Side-chain changes in a minibinder against a Paenibacillus PEP-utilising enzyme mobile domain-containing protein

The starting design is a 68-residue minibinder that lays two helices across a largely helical face of its target, a PEP-utilising enzyme mobile domain-containing protein from Paenibacillus. All structures here are computed, and every verdict on binding is a prediction from the modelled interface, not a measurement.

Target sequence: MKSTYTGVAVNPGYVKARAYVVSDENTRPFTKGDILVVPYSHPRYSLMLFDAGGLVCETGAVMAHICIIAGEIGLPCLTQVADATRIADGSLIEVDSEKGEVRIVE

Starting binder sequence: MSKLEKQLRVMQEYYEKIREKIKDPKRAVRLFEIIRRAWDDYLKREFSPEEFEEIDRFMEENLEELKQ

Backbone model:
Amino acid sequence: MKSTYTGVAVNPGYVKARAYVVSDENTRPFTKGDILVVPYSHPRYSLMLFDAGGLVCETGAVMAHICIIAGEIGLPCLTQVADATRIADGSLIEVDSEKGEVRIVE
Amino acid sequence: MSKLEKQLRVMQEYYEKIREKIKDPKRAVRLFEIIRRAWDDYLKREFSPEEFEEIDRFMEENLEELKQ
């Protein structure tokens, strides 16, 4: 089981919170403070950023719209995190932009 | 609720969240404009020209309110 993922820092910071992994199958309500995990930049996800504790994008350039928005509102954010959507929804994770890492804690 | 009404509600929520979170009017306007651009291609594809004009007019009203 993969416990550490790596990516490119978009916005500095550190956050430890439950992952909310976006998929067609995820019907769980988004909880304020969750780390939003998305497959790619789509405008529909950007409203969730205002209540998120951090952002992890599986794909996308650092200048993608969702990454720019995350930077403007000060969210810790990594992009190009390969396999990020394979993180189990609800897992307790750490996003460390300085190290470029997402770590599964529980 | 119609697709158009749902979209107007989404744009209203952005306005409310930005106004709550960003106190500097210049930053708030800039952030709202970034969001408008992110939605532009989707809105032009998914809505008729008449519907897009209505959404765009709504967003202009929100933008004007953020300048105050």

On the binder's first helix, Glu13, Tyr14, Lys17 and Ile18 cover the target's Leu47 and Phe50, while Lys21 reaches target Ile73. On the second, Leu31, Ile34 and Ile35 meet a hydrophobic surface formed by the target's Phe50, Ile68 and Ile69. Further along, binder Ala38 rests on target His65, and Trp39 on target Pro43 and Arg44. Salt bridges join binder Lys17 to target Asp51 and binder Arg30 to target Glu72. Each mutant is built on, and compared with, the best design so far, called the template.

1. Binder tryptophan 39, which lies against target Pro43 and Arg44, is changed to histidine. Predicted binding is essentially unchanged, and the template stays. His39 keeps Pro43 but lets go of Arg44, and binder Tyr14 loses its hydrogen bond to target Ser46. A smaller ring can apparently do much of the job here.

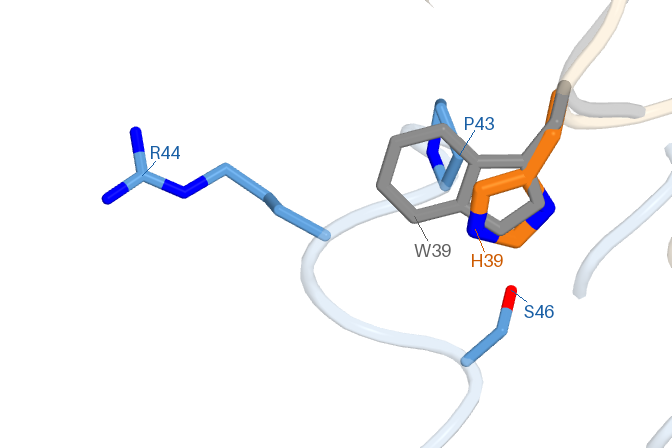
Tryptophan 39 to histidine, with the old side chain in gray, the new one in orange, and target Pro43, Arg44 and Ser46 in blue. Throughout, dashed lines are the polar contacts of just the one model drawn; the discussion ignores those that don't recur across predictions.

2. Binder arginine 37, which only grazes target His65, is changed to glutamate. Predicted binding is improved, and this mutant becomes the template. Glu37 settles against His65, so a shorter, acidic side chain may suit the histidine better than a long, positive one.

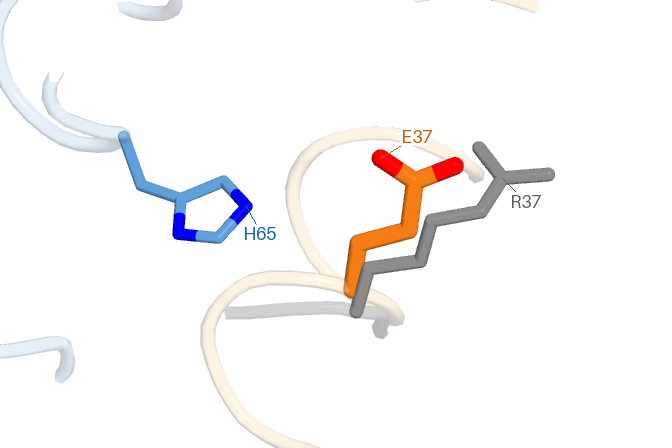
Arginine 37 to glutamate, beside target His65.

3. This mutant changes binder lysine 17 to phenylalanine and tryptophan 39 to serine. The lysine lies across target Phe50 and pairs with Asp51, while the tryptophan covers Pro43 and Arg44. Predicted binding is far weaker. The binder cannot be placed reliably, so blaming the removal of a charge and a large ring is only a guess.

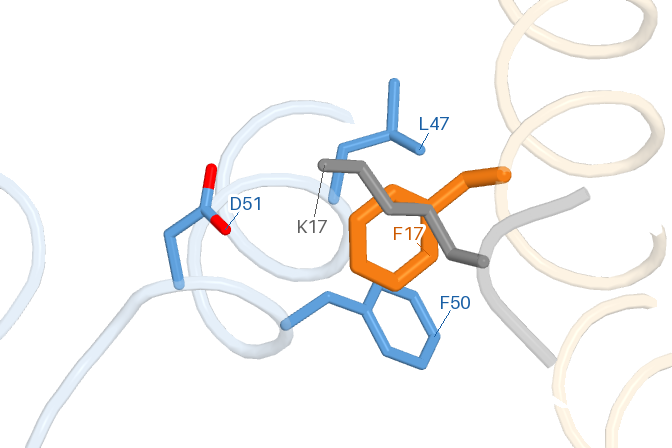
Lysine 17 to phenylalanine, with target Leu47, Phe50 and Asp51.

4. Binder lysine 17 goes to histidine and tryptophan 39 to tyrosine, again altering the partners of target Phe50 and Asp51, and of Pro43 and Arg44. The pair is expected to hurt. His17 still touches Phe50 but makes no salt bridge, and Tyr39 hydrogen-bonds to the Pro43 backbone while losing Arg44. Since mutant 1 tolerates losing Arg44, the missing salt bridge is the likelier cause, though it is not isolated here.

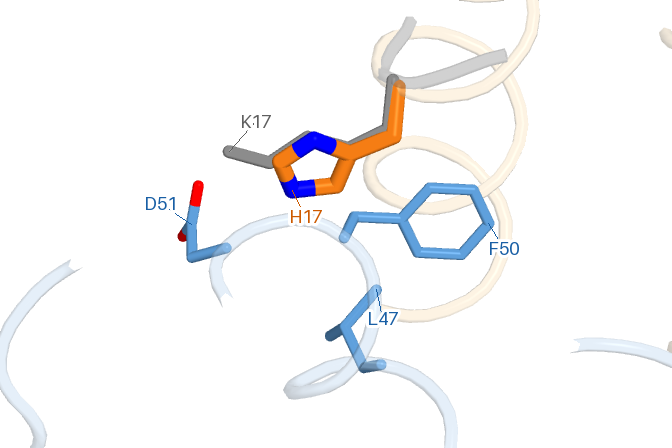
Lysine 17 to histidine, with target Leu47, Phe50 and Asp51.

5. Binder lysine 17, the partner of target Phe50 and Asp51, goes to isoleucine, and lysine 21, which touches target Ile73, to glycine. Predicted binding is reduced. Ile17 keeps only Phe50, Gly21 makes no lasting contact, and binder Ile18 comes away from Phe50. Lost contacts could account for this, as could glycine's tendency to loosen a helix.

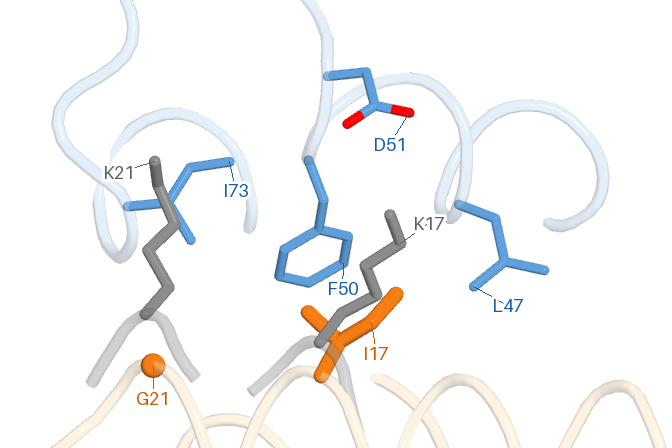
Lysine 17 to isoleucine and lysine 21 to glycine, with target Leu47, Phe50, Asp51 and Ile73.

6. Binder arginine 30, salt-bridged to target Glu72, goes to tyrosine, and tryptophan 39, over target Pro43 and Arg44, to alanine. Predicted binding is weaker. Tyr30 leans on Glu72, and binder Arg27 takes up a salt bridge to it, but Ala39 hardly reaches Pro43. The substitute bridge seems not to cover the combined losses.

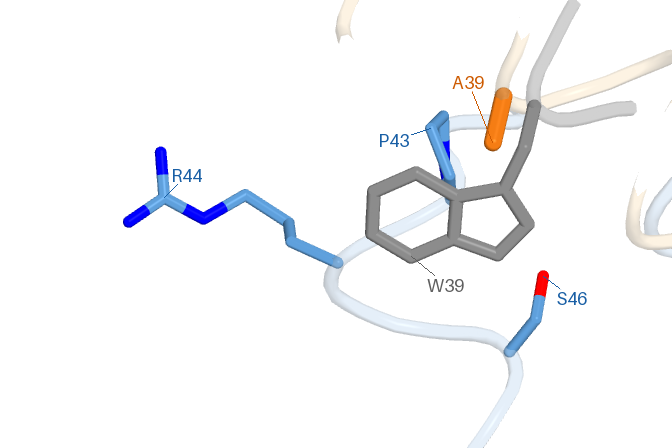
Tryptophan 39 to alanine, with target Pro43, Arg44 and Ser46.

7. Binder lysine 17, on target Phe50 and Asp51, is changed to tryptophan, and tryptophan 39, on target Pro43 and Arg44, to phenylalanine. Together they are expected to hurt badly. No dependable arrangement of the complex emerges to explain why, although a bulky, neutral ring at 17 could not replace the salt bridge.

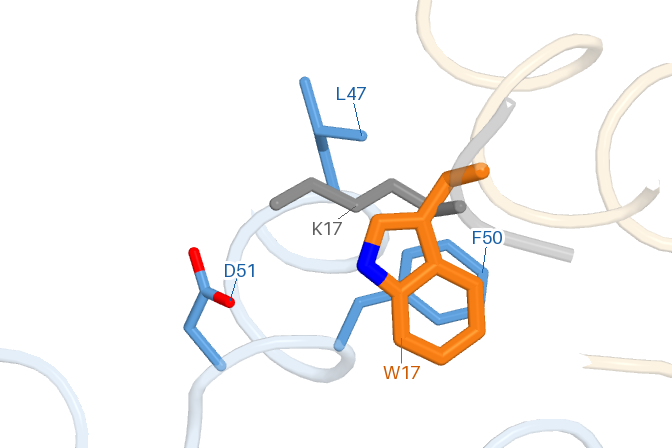
Lysine 17 to tryptophan, with target Leu47, Phe50 and Asp51.

8. This mutant changes binder arginine 30 to asparagine and isoleucine 35 to phenylalanine. The arginine pairs with target Glu72, and the isoleucine sits against Phe50 and Ile69. Predicted binding is reduced. Asn30 only brushes Glu72, Phe35 finds no stable contact, and binder Tyr14 loses its hydrogen bonds to target Pro43 and Ser46. The lost charge, an ill-fitting ring or both may be responsible.

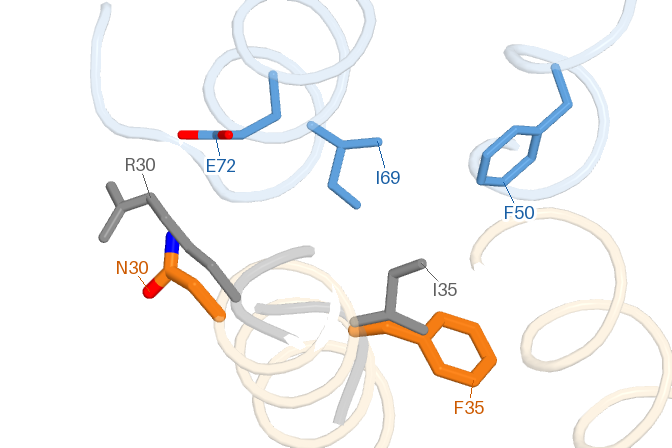
Isoleucine 35 to phenylalanine and arginine 30 to asparagine, with target Phe50, Ile69 and Glu72.

9. Binder tyrosine 14 goes to tryptophan and isoleucine 34 to tyrosine. Tyr14 lies on target Ser46, Leu47 and Phe50, hydrogen-bonding to Ser46 and the backbone of Pro43 and Leu47, while Ile34 touches target Ile68 and Ile69. Predicted binding is much weaker. The modelled complex is too uncertain to read, but both replacements are larger and may crowd the interface.

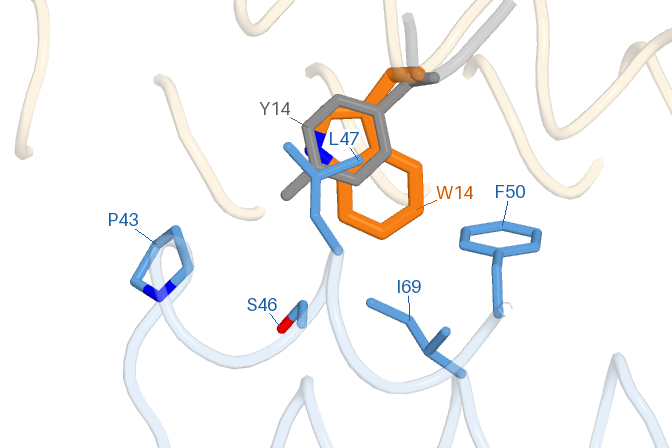
Tyrosine 14 to tryptophan, with target Pro43, Ser46, Leu47, Phe50 and Ile69.

10. Binder glutamate 13, against target Leu47, goes to leucine, and tyrosine 14, on the target helix from Pro43 to Phe50, to histidine. Predicted binding is much stronger, and both changes join Glu37 in the template. Leu13 gives Leu47 a hydrophobic partner, while His14 gives up Pro43 and Phe50 but keeps the hydrogen bonds to Ser46 and the Leu47 backbone. Binder Trp39 now also hydrogen-bonds to Ser46, and binder Tyr42 meets target His42. Better-matched packing and a smaller ring may let the binder seat more closely, but neither change can be credited alone.

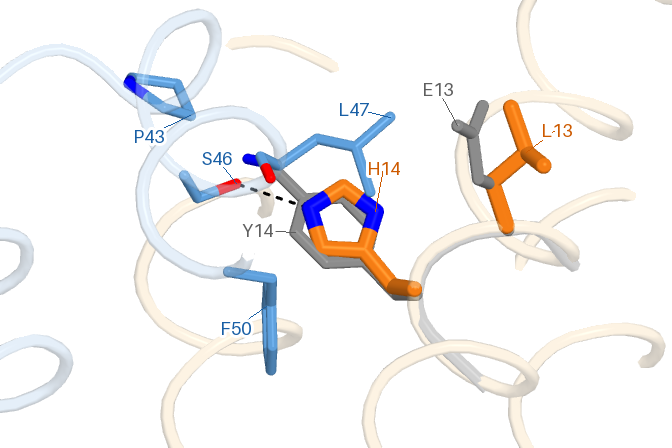
Tyrosine 14 to histidine and glutamate 13 to leucine, with target Pro43, Ser46, Leu47 and Phe50.

11. Binder lysine 17, still on target Phe50 and Asp51, is changed to isoleucine, this time alone. The change is expected to hurt. Ile17 touches both Leu47 and Phe50 but cannot pair with Asp51. The salt bridge appears to be worth more than the added hydrophobic contact, which fits the earlier mutants at this position.

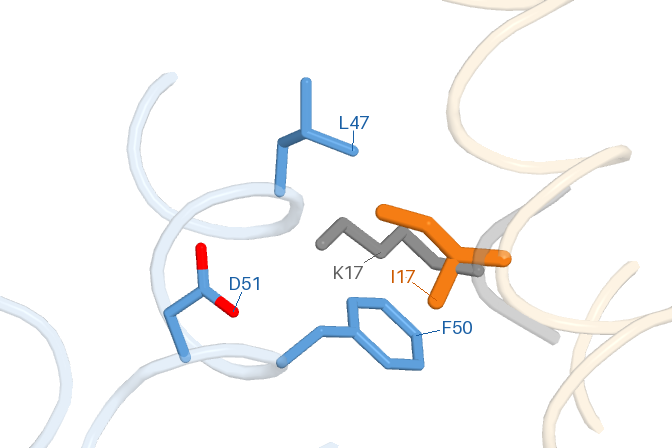
Lysine 17 to isoleucine, with target Leu47, Phe50 and Asp51.

12. Binder isoleucine 35, against target Phe50 and Ile69, goes to tyrosine. Predicted binding is sharply reduced. Tyr35 leaves both partners and merely skims Ser46, binder His14 and Trp39 lose hydrogen bonds, and binder Lys21 approaches the similarly charged target Lys32. Taken with mutant 8, this suggests that an aromatic ring does not fit here and shifts the binder.

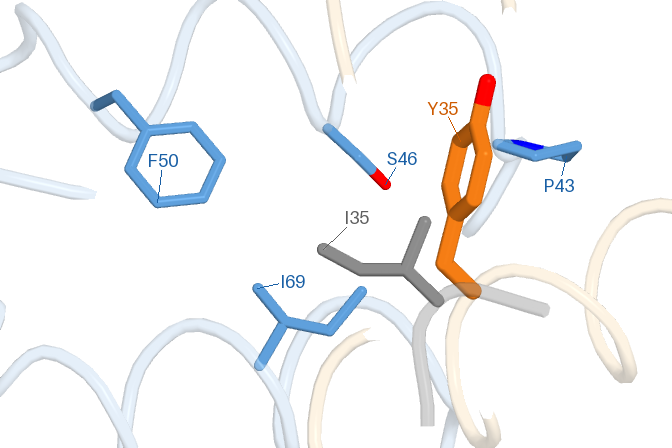
Isoleucine 35 to tyrosine, with target Pro43, Ser46, Phe50 and Ile69.

13. Binder leucine 31, which touches target Phe50, Ile69 and Glu72, goes to methionine. Predicted binding is far weaker. Met31 keeps the same neighbours, so its own contacts do not explain the drop. Elsewhere, target Ser46 loses its packing with binder His14 and its hydrogen bond to Trp39, and binder Lys21 again nears target Lys32. The longer side chain may disturb how the whole binder sits.

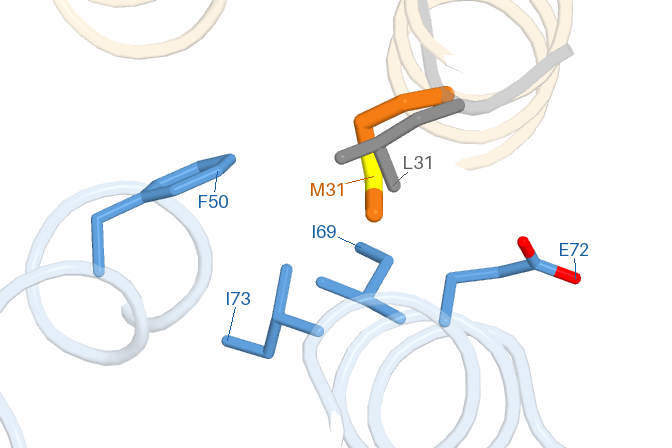
Leucine 31 to methionine, with target Phe50, Ile69, Glu72 and Ile73.

14. Binder isoleucine 34, on target Ile68, Ile69 and Glu72, goes to tyrosine, as does tryptophan 39, on target Pro43, Arg44 and Ser46. This is expected to hurt a great deal. Tyr34 trades Glu72 for His65, and Tyr39 bonds to the Pro43 backbone but loses Arg44 and Ser46. Extra bulk at 34 and the lost Ser46 hydrogen bond are both plausible causes.

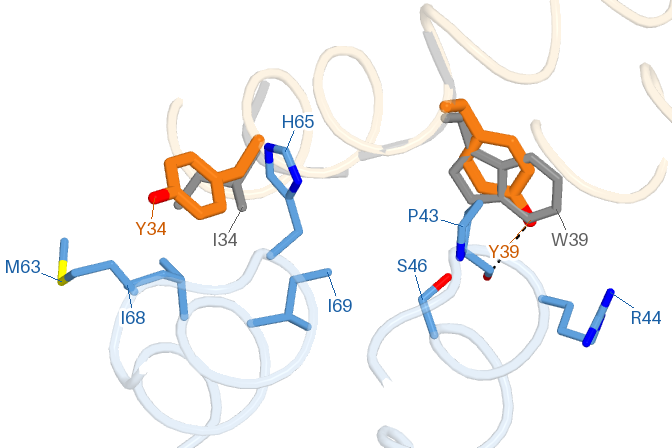
Isoleucine 34 and tryptophan 39 each to tyrosine, with target Pro43, Arg44, Ser46, Met63, His65, Ile68 and Ile69.

15. Binder isoleucine 22, a loop residue with no persistent target contact, goes to lysine. Predicted binding is about the same, and the template is kept. Lys22 hydrogen-bonds to the backbone of target Glu72, while binder Leu31 loses touch with target Ile69. The gain and loss may offset each other.

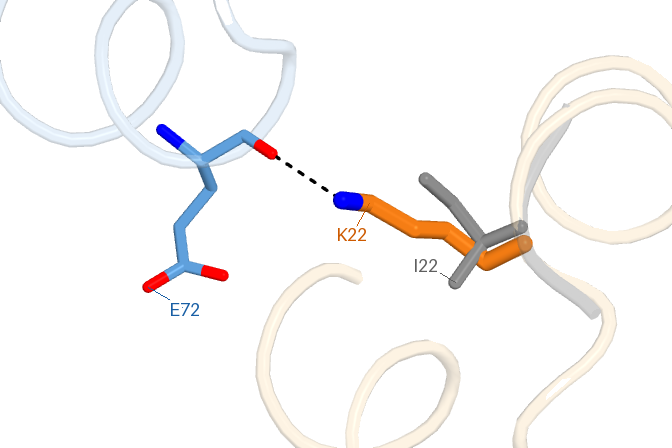
Isoleucine 22 to lysine, near target Glu72.

16. Binder isoleucine 18, resting on target Phe50, goes to valine. This leaves predicted binding essentially unchanged, so the template keeps isoleucine. Val18 still reaches Phe50, and binder Lys21 joins it there, suggesting that a slightly smaller branched side chain is enough.

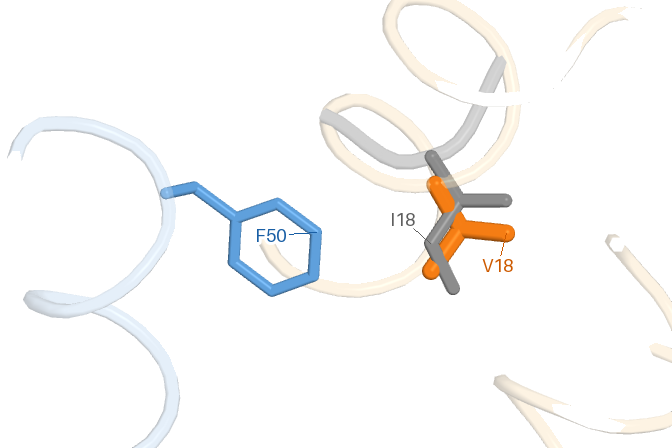
Isoleucine 18 to valine, beside target Phe50.

The best design overall is mutant 10, which carries glutamate 13 to leucine, tyrosine 14 to histidine and arginine 37 to glutamate. Its interface is modelled with confidence, and its predicted binding is far stronger than that of the starting design.

Final binder sequence: MSKLEKQLRVMQLHYEKIREKIKDPKRAVRLFEIIREAWDDYLKREFSPEEFEEIDRFMEENLEELKQ

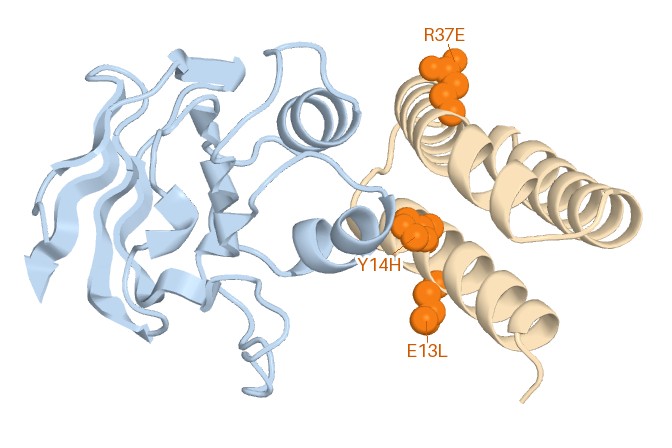
The final complex, with the target in pale blue, the binder in pale orange and the side chains that differ from the start as orange spheres.

Against this target, the predictions favor a core of branched aliphatic side chains, with binder Leu31, Ile34 and Ile35 over target Phe50, Ile68 and Ile69, and isoleucine or valine at binder position 18. They also favor binder Leu13 and His14 as a pair, combining hydrophobic cover for target Leu47 with a compact ring that hydrogen-bonds to Ser46. Around this core, the preferred binder residues are Lys17 for target Asp51 and Glu37 for target His65. Binder Arg30 suits target Glu72, although its contribution is never isolated. Binder Trp39 spans target Pro43, Arg44 and Ser46, with histidine doing about as well in the starting design.

The predictions argue against removing the positive charge at binder position 17, placing an aromatic ring at 35, or using methionine at 31. Tryptophan at 14, glycine at 21, tyrosine at 34 and the other replacements at 39 also look unfavorable, though that evidence comes only from paired changes.